Mutating a minibinder against archaeal ribonuclease P protein component 4

The surface covered by the binder lay along two helices of ribonuclease P protein component 4, an archaeal protein. It combined exposed isoleucines and leucines with many arginines and lysines, and a few acidic residues sat near the connecting loop. The binder was a helical protein of 87 residues. All structures and outcomes described here were computed, and none was tested by experiment.

Target sequence: MVFKKRSRGKKKTWQVEIAKERMHILFDQADRRFKTDPDLSDRYMEIAKKISTKLNVPIPRELKRRFCRNCGAYLVYGANARQRVNSEKKYVIMTCLRCSQKKRIPYVAEKKRARKEKED

Starting binder sequence: QSIEEIIDIFQEEVEEAAKRVGGNNELAQILLEEFTEIVEWLKENFTDESEEDLIEQFAALTKLLGIENSPSGRRILRRFLKKILKS

The predicted pose of the binder on its target:
Amino acid sequence: MVFKKRSRGKKKTWQVEIAKERMHILFDQADRRFKTDPDLSDRYMEIAKKISTKLNVPIPRELKRRFCRNCGAYLVYGANARQRVNSEKKYVIMTCLRCSQKKRIPYVAEKKRARKEKED
Amino acid sequence: QSIEEIIDIFQEEVEEAAKRVGGNNELAQILLEEFTEIVEWLKENFTDESEEDLIEQFAALTKLLGIENSPSGRRILRRFLKKILKS
């Protein structure tokens, strides 16, 4: 029996965009199910990660802040994630309360991007 | 008519749509395997109180599979809406 190999051949741009669209839908569904069906919410996050790893399509940057890289949980600020501002060092620390993993988000980078979008 | 019967109908229609997509679409294969498991979870955890949530879930699932605008996807949603509104 021949072992299957994962394809890493050339992917068309539309295939990558479809995969990213599906990840957005899955994250939205994980958000909607977070309170009512937390196991289903976790399942949607597992599917999004599986799409990313098996298709070698990176999770869109705007979604990376909405899940924990360590345990895979969908992050809901005020429920299973804490957000603290360190104004002296100009970053925001997100802490996943399920696994205690911390992620630092530069405070200045977020302001710069928001200002740029307004000027456009 | 029970919600479990409606879910079984959706599962059958999704499986038939999967056969038409073909076996070489890696994204479709991932989604169909996971969709089957999600439908099984919904069958085990669904209550009559959550019918509107169920409609939203199946609409999202048809969109994830890319069958929302297909004849099968529209038929599934139409059947589901008819049964829910009659309950």
């Amino acid at each position: 029996m021949v072992f299957k190999k994962r394809s890493r051949g050339k992917k068309k741009t539309w295939q990558v965009e479809i995969a990213k669209e599906r990840m957005h839908i899955l994250f939205d569904q994980a958000d909607r199910r977070f309170k009512t069906d937390p196991d289903l919410s976790d399942r949607y996050m597992e599917i999004a990660k599986k799409i990313s790893t098996k298709l070698n399509v990176p999770i869109p940057r705007e979604l990376k802040r909405r899940f924990c890289r360590n345990c895979g949980a969908y992050l809901v600020y005020g429920a299973n994630a804490r957000q603290r501002v360190n104004s002296e060092k100009k970053y925001v620390i997100m802490t996943c309360l399920r696994c205690s993993q911390k992620k630092r988000i530069p405070y200045v980078a977020e302001k710069k991007r928001a200002r740029k979008e307004k000027e456009d | 008519q029970s919600i479990e019967e409606i879910i079984d109908i959706f599962q059958e229609e999704v499986e038939e749509a999967a056969k038409r997509v073909g076996g070489n679409n890696e994204l479709a294969q991932i989604l169909l395997e996971e969709f089957t498991e999600i439908v099984e979870w919904l069958k085990e955890n669904f209550t009559d109180e959550s019918e509107e949530d169920l409609i939203e879930q199946f609409a999202a699932l048809t969109k994830l599979l890319g069958i929302e605008n297909s004849p099968s996807g529209r038929r599934i949603l139409r059947r589901f809406l008819k049964k829910i509104l009659k309950s």

The binder met this surface with its second and third helices. Helix 2 ran from the target's Leu55 past Ile47 to Asp39, while helix 3 followed the target from Arg33 to Arg22. Each candidate was made from the running best, initially the starting design, and compared with it.

The first candidate carried L27W and W41K, both in helix 2, and was predicted to bind more weakly. Leu27 had nestled among the target's Ile18, Ile51 and Leu55, and Trp41 had rested on its Asp39. The mutant could not be placed reliably on the target. Tryptophan may have been too bulky for that hydrophobic cluster, or the ring at position 41 may have been missed.

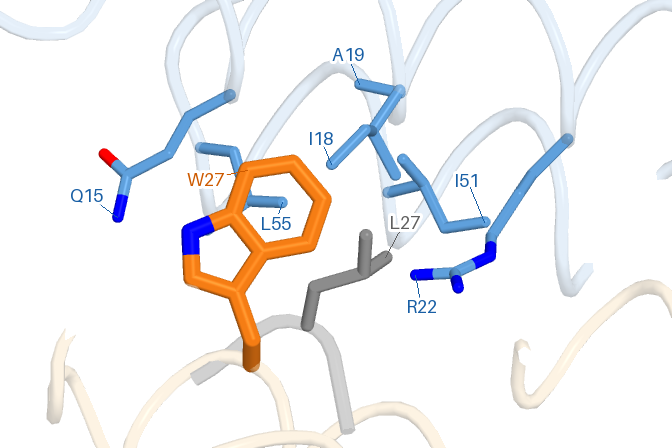
L27W near target Ile18, Ile51 and Leu55, with the old side chain in gray, the new one in orange and target residues in blue. Here and below, any dashes link polar atoms that lie close in one sampled model; the text follows the consensus of the predictions, so the two can differ.

Q57W with L64M, in helix 3, also gave weaker predicted binding. Gln57 had hydrogen-bonded to the target's Gln29 and Tyr44, while Leu64 had lain against its Arg22, Ile25 and Leu26. Again no trustworthy binding mode emerged. Tryptophan cannot reproduce an amide's hydrogen bonding, which was a plausible cause, although the methionine could have contributed.

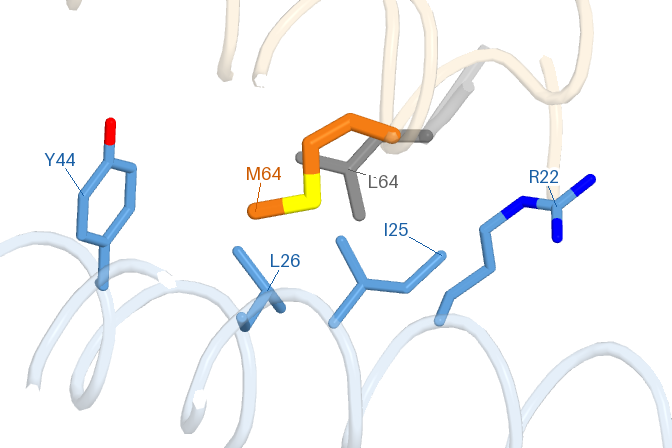
L64M beside target Arg22, Ile25, Leu26 and Tyr44.

W41Y alone was predicted to bind far more tightly and became the running best. Where tryptophan had leaned on the target's Asp39, tyrosine lay against Asp37 and Leu40 and hydrogen-bonded to Asp37. It probably suited this loop because it kept an aromatic ring while offering a hydroxyl to an acidic residue. Elsewhere, binder Glu56 gained a hydrogen bond to target Gln29, and binder Gln57 lost its bond to target Tyr44.

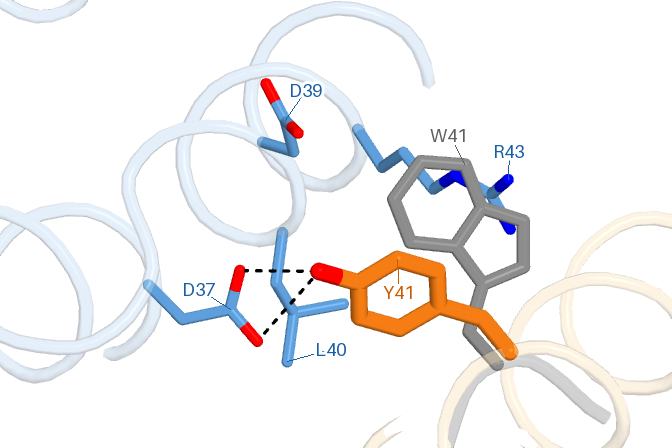
W41Y with target Asp37, Asp39, Leu40 and Arg43.

The candidate adding E49M and A60T was expected to be a much stronger binder. In helix 3, Ala60 had simply touched the target's Gln29; threonine kept that contact and added a hydrogen bond. Binder Gln57 also bonded to Gln29 and reached target Leu40, while binder Lys63 eased away from target Ile25. Position 49, in a loop, went from no lasting contact to grazing the target's Asp37. The contacts pointed toward the threonine, but neither mutation was tried alone. Both were carried forward with Tyr41 as the running best.

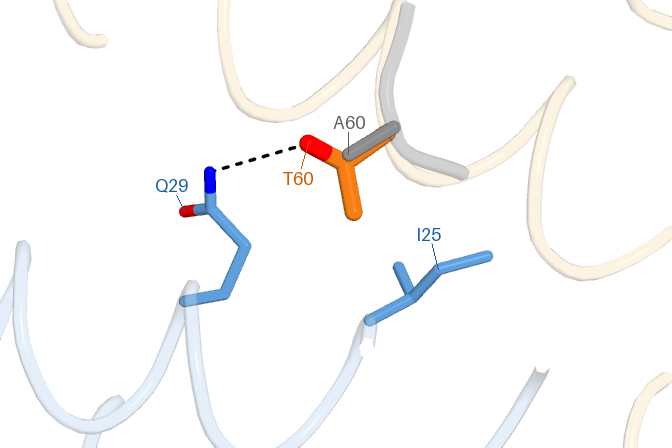
A60T next to target Ile25 and Gln29.

I30L with K63R left predicted binding about the same and was not kept. In helix 2, Leu30 retained the target's Lys50 and Lys54 as neighbors and traded Leu55 for Ile51. In helix 3, Arg63 settled on the target's Ile25, which lysine had only brushed. Both mutations preserved the side chain's character, probably explaining the indifference.

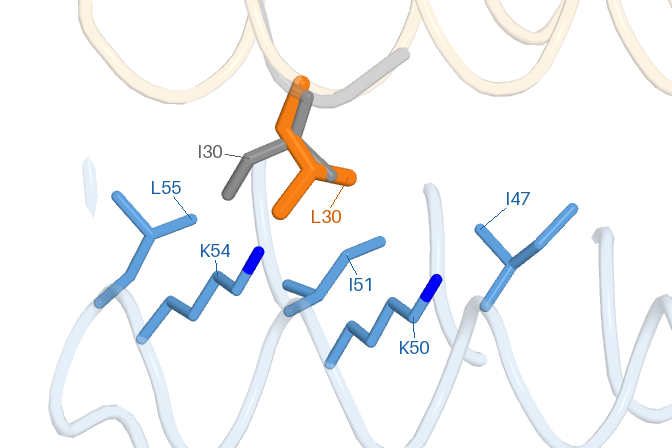
I30L among target Lys50, Ile51, Lys54 and Leu55.

With E34R and D53R, predicted binding was far weaker. Glu34 in helix 2 had formed a salt bridge with the target's Lys50, and Asp53 in helix 3 another with its Arg33. The mutant had no dependable placement, but turning acids into arginines opposite those basic residues presumably replaced attraction with repulsion.

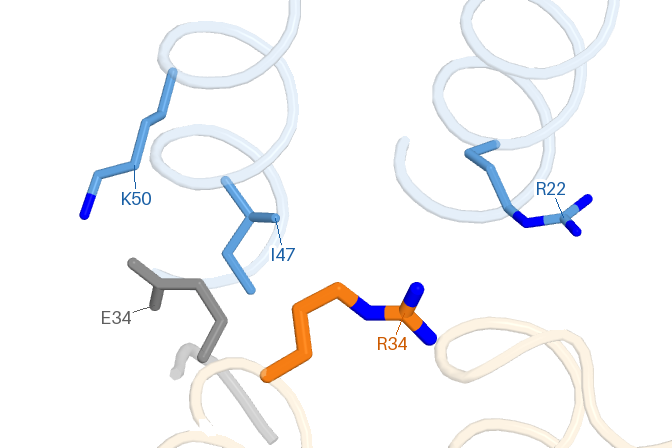
E34R, overlaid on the earlier design's pose, near target Arg22, Ile47 and Lys50.

The candidate with E26T and L31E, both in helix 2, was predicted to bind much more weakly. Thr26 still touched the target's Leu55, and Glu31 kept leucine's contact with target Arg22 while adding a salt bridge to it. Binder Glu37 even gained a salt bridge to target Arg43, so the contacts did not explain the loss. One possibility was that partly burying a carboxylate cost more than the ion pair returned.

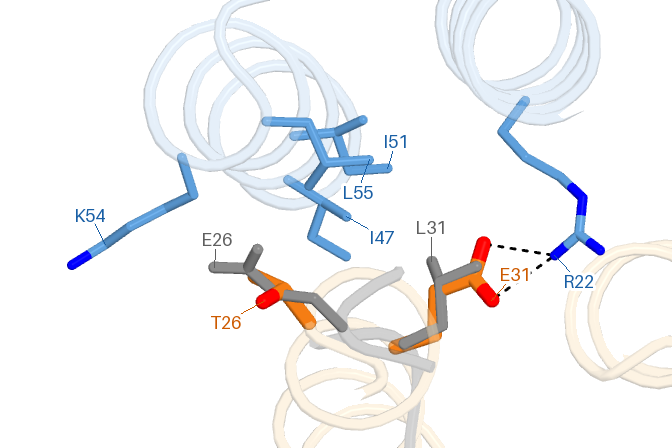
L31E and E26T with target Arg22, Ile47, Ile51 and Leu55.

I30F with L31W was expected to make a weaker binder. Phe30 exchanged the target's Leu55 for Ile51, and Trp31 reached Ile51 as well as Arg22. Meanwhile binder Leu27 lost target Ile18 and Ile51, and binder Glu26 lost Leu55. The larger rings seemed to make their contacts at their neighbors' expense.

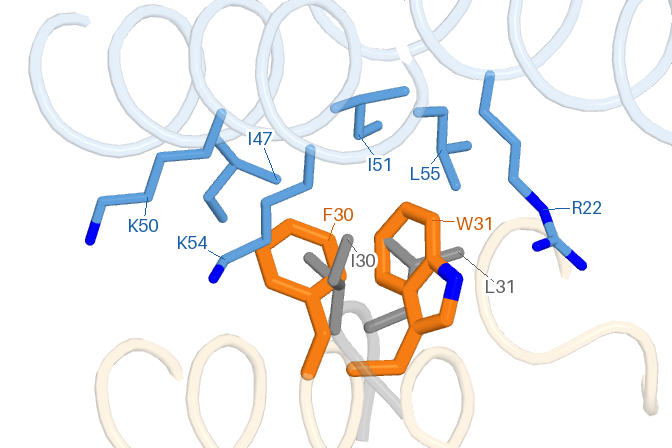
I30F and L31W against target Arg22, Lys50, Ile51 and Lys54.

T60Q and L64Q, in helix 3, made predicted binding far weaker and left the binder's position uncertain. Thr60 had hydrogen-bonded to the target's Gln29, and Leu64 had covered its Ile25 and Leu26, with a backbone hydrogen bond to Arg22. Glutamine may have been too long for the first site, too polar for the second, or both.

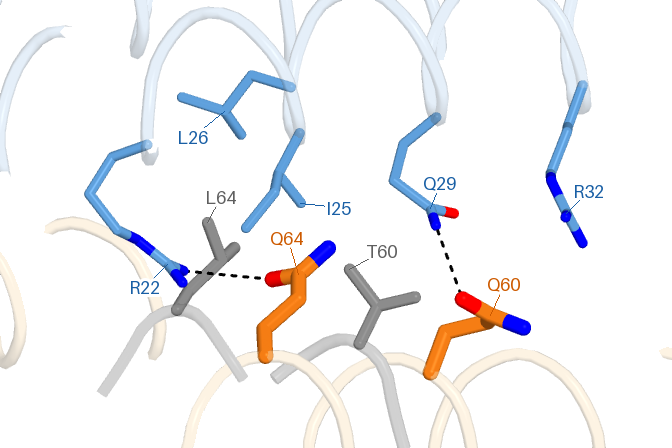
L64Q and T60Q near target Arg22, Ile25, Leu26 and Gln29.

L85R was predicted to bind about as well as the running best and was not retained. This position in helix 4 had no persistent contact with the target as either leucine or arginine.

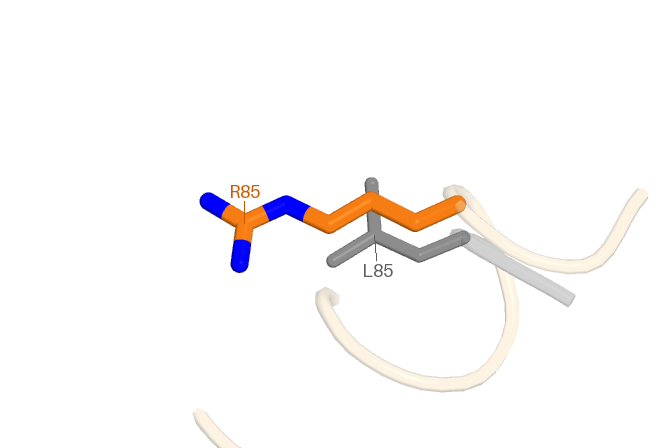
L85R, with no target residue near enough to draw.

I9E with K19R likewise left predicted binding essentially unchanged, and the running best stood. Both positions lay in helix 1, and neither engaged the target before or after mutation.

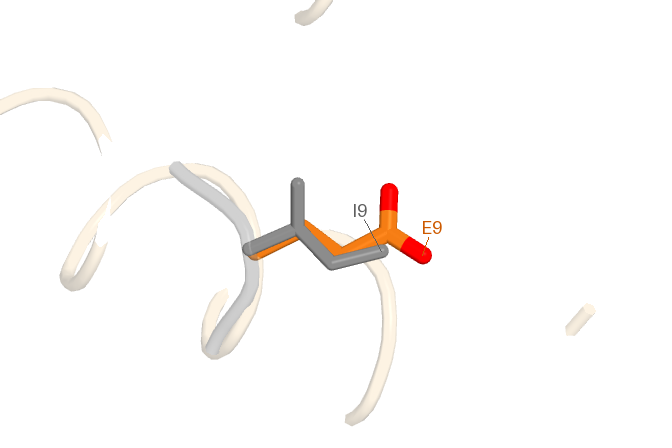
I9E, with no target residue in close range.

The candidate combining L31F and L64G was expected to be a much weaker binder. Phe31 spread from the target's Arg22 onto Leu26 and Ile47. Gly64, however, gave up target Ile25 and Leu26 and the backbone hydrogen bond to Arg22, which it now only skimmed. Binder Thr60 also lost its bond to target Gln29. Removing the leucine probably uncovered a hydrophobic patch, and glycine may have loosened helix 3, though the phenylalanine's share remained unknown.

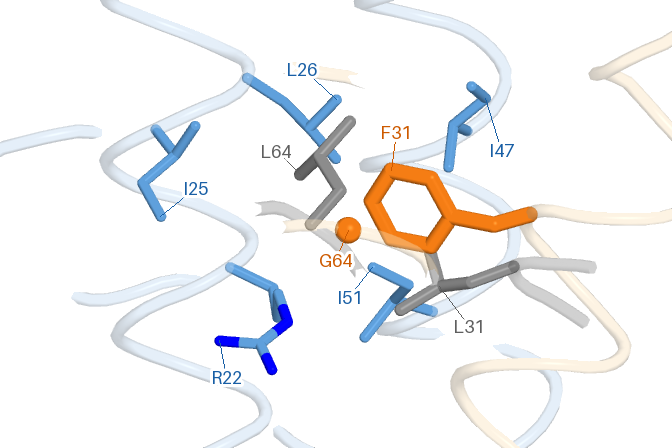
L31F and L64G with target Arg22, Ile25, Leu26 and Ile47.

Q57K alone was predicted to bind far more weakly. In the running best, Gln57 was modelled with hydrogen bonds to the target's Gln29 and Tyr44. Lysine lost these and, although it formed a salt bridge with target Asp37, brought its positive charge close to target Arg33. Binder Glu56 also lost its hydrogen bond to Gln29. The site apparently preferred a neutral amide, able both to donate and to accept hydrogen bonds.

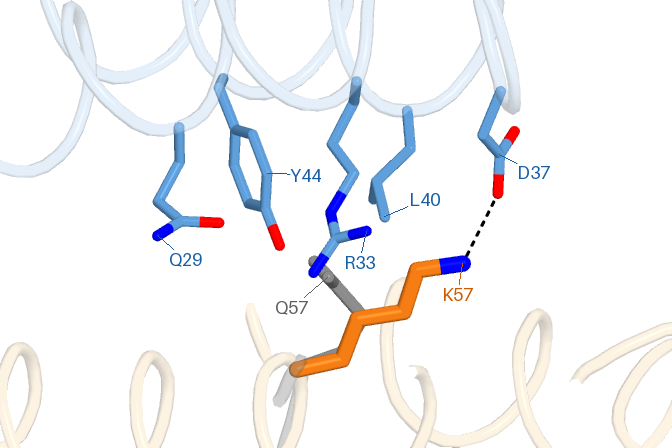
Q57K among target Gln29, Arg33, Asp37 and Tyr44.

A17E made no appreciable difference to predicted binding and was not adopted. Neither alanine nor glutamate at this helix 1 position held any contact with the target.

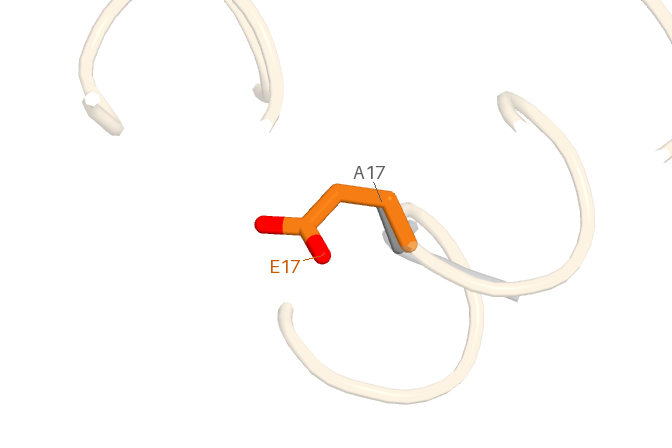
A17E, too far from the target for any of its residues to appear.

With N24Y, predicted binding was again much the same, and the running best stayed. This loop position had no stable target contact in either form. Binder Tyr41 did lose its hold on target Asp37, and binder Asp53 came close to that same acid, which suggested that the hydrogen bond to Asp37 was not the whole of tyrosine's advantage.

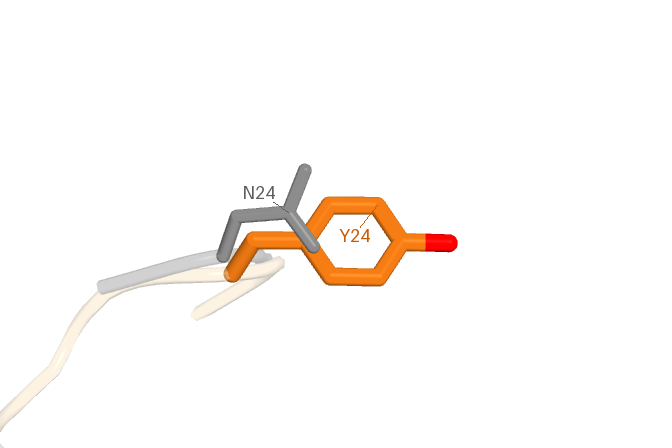
N24Y, with no target residue close enough to show.

I38K with E56N was predicted to bind much more weakly, and no convincing arrangement of the complex was found. Ile38 in helix 2 had sat against the target's Tyr44 and Ile47. Glu56 in helix 3 had made a salt bridge with target Arg32 and a hydrogen bond with Gln29. Putting a charge on a nonpolar patch or removing an arginine's acidic partner could each have accounted for the drop.

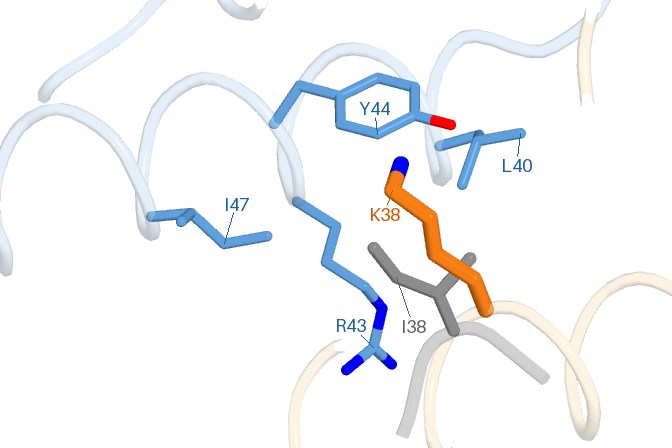
I38K, overlaid on the earlier design's pose, near target Leu40, Arg43, Tyr44 and Ile47.

The best design overall carried W41Y, E49M and A60T. It was predicted to bind far more tightly than the starting design, and its interface was modelled with confidence.

Final binder sequence: QSIEEIIDIFQEEVEEAAKRVGGNNELAQILLEEFTEIVEYLKENFTDMSEEDLIEQFATLTKLLGIENSPSGRRILRRFLKKILKS

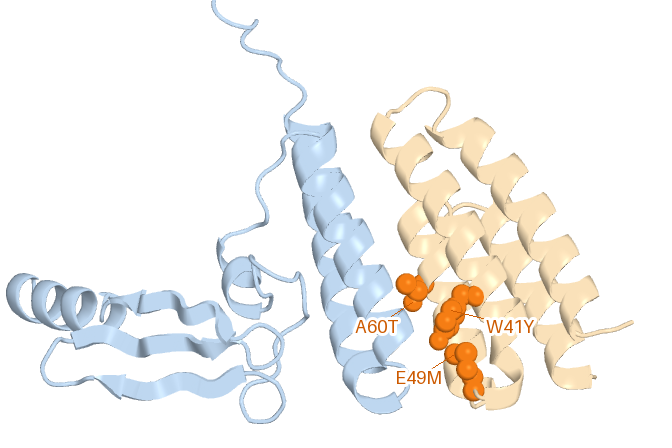
The final complex, with the target in pale blue, the binder in pale orange and the side chains from W41Y, E49M and A60T as orange spheres.

Taken together, the predictions favored aliphatic binder side chains over the target's hydrophobic patches: Leu27 on Ile18, Ile51 and Leu55, isoleucine or leucine at position 30 nearby, Ile38 on Tyr44 and Ile47, and Leu64 on Ile25 and Leu26, with Leu31 alongside Arg22. They favored neutral hydrogen-bonding residues at the polar sites, with binder Tyr41 by the target's Asp37 and binder Gln57 and Thr60 around its Gln29. They also favored keeping the binder's acids Glu34, Asp53 and Glu56 opposite the target's Lys50, Arg33 and Arg32, respectively. Among these positions, only 41 and 57 were isolated by single mutations, so the other preferences were less certain.

The predictions disfavored positive charge at binder positions 34, 38, 53 and 57, large rings at 27, 30 and 31, and every replacement tried for Leu64. A new salt bridge did not guarantee stronger predicted binding, and candidates mutated only away from the interface changed little.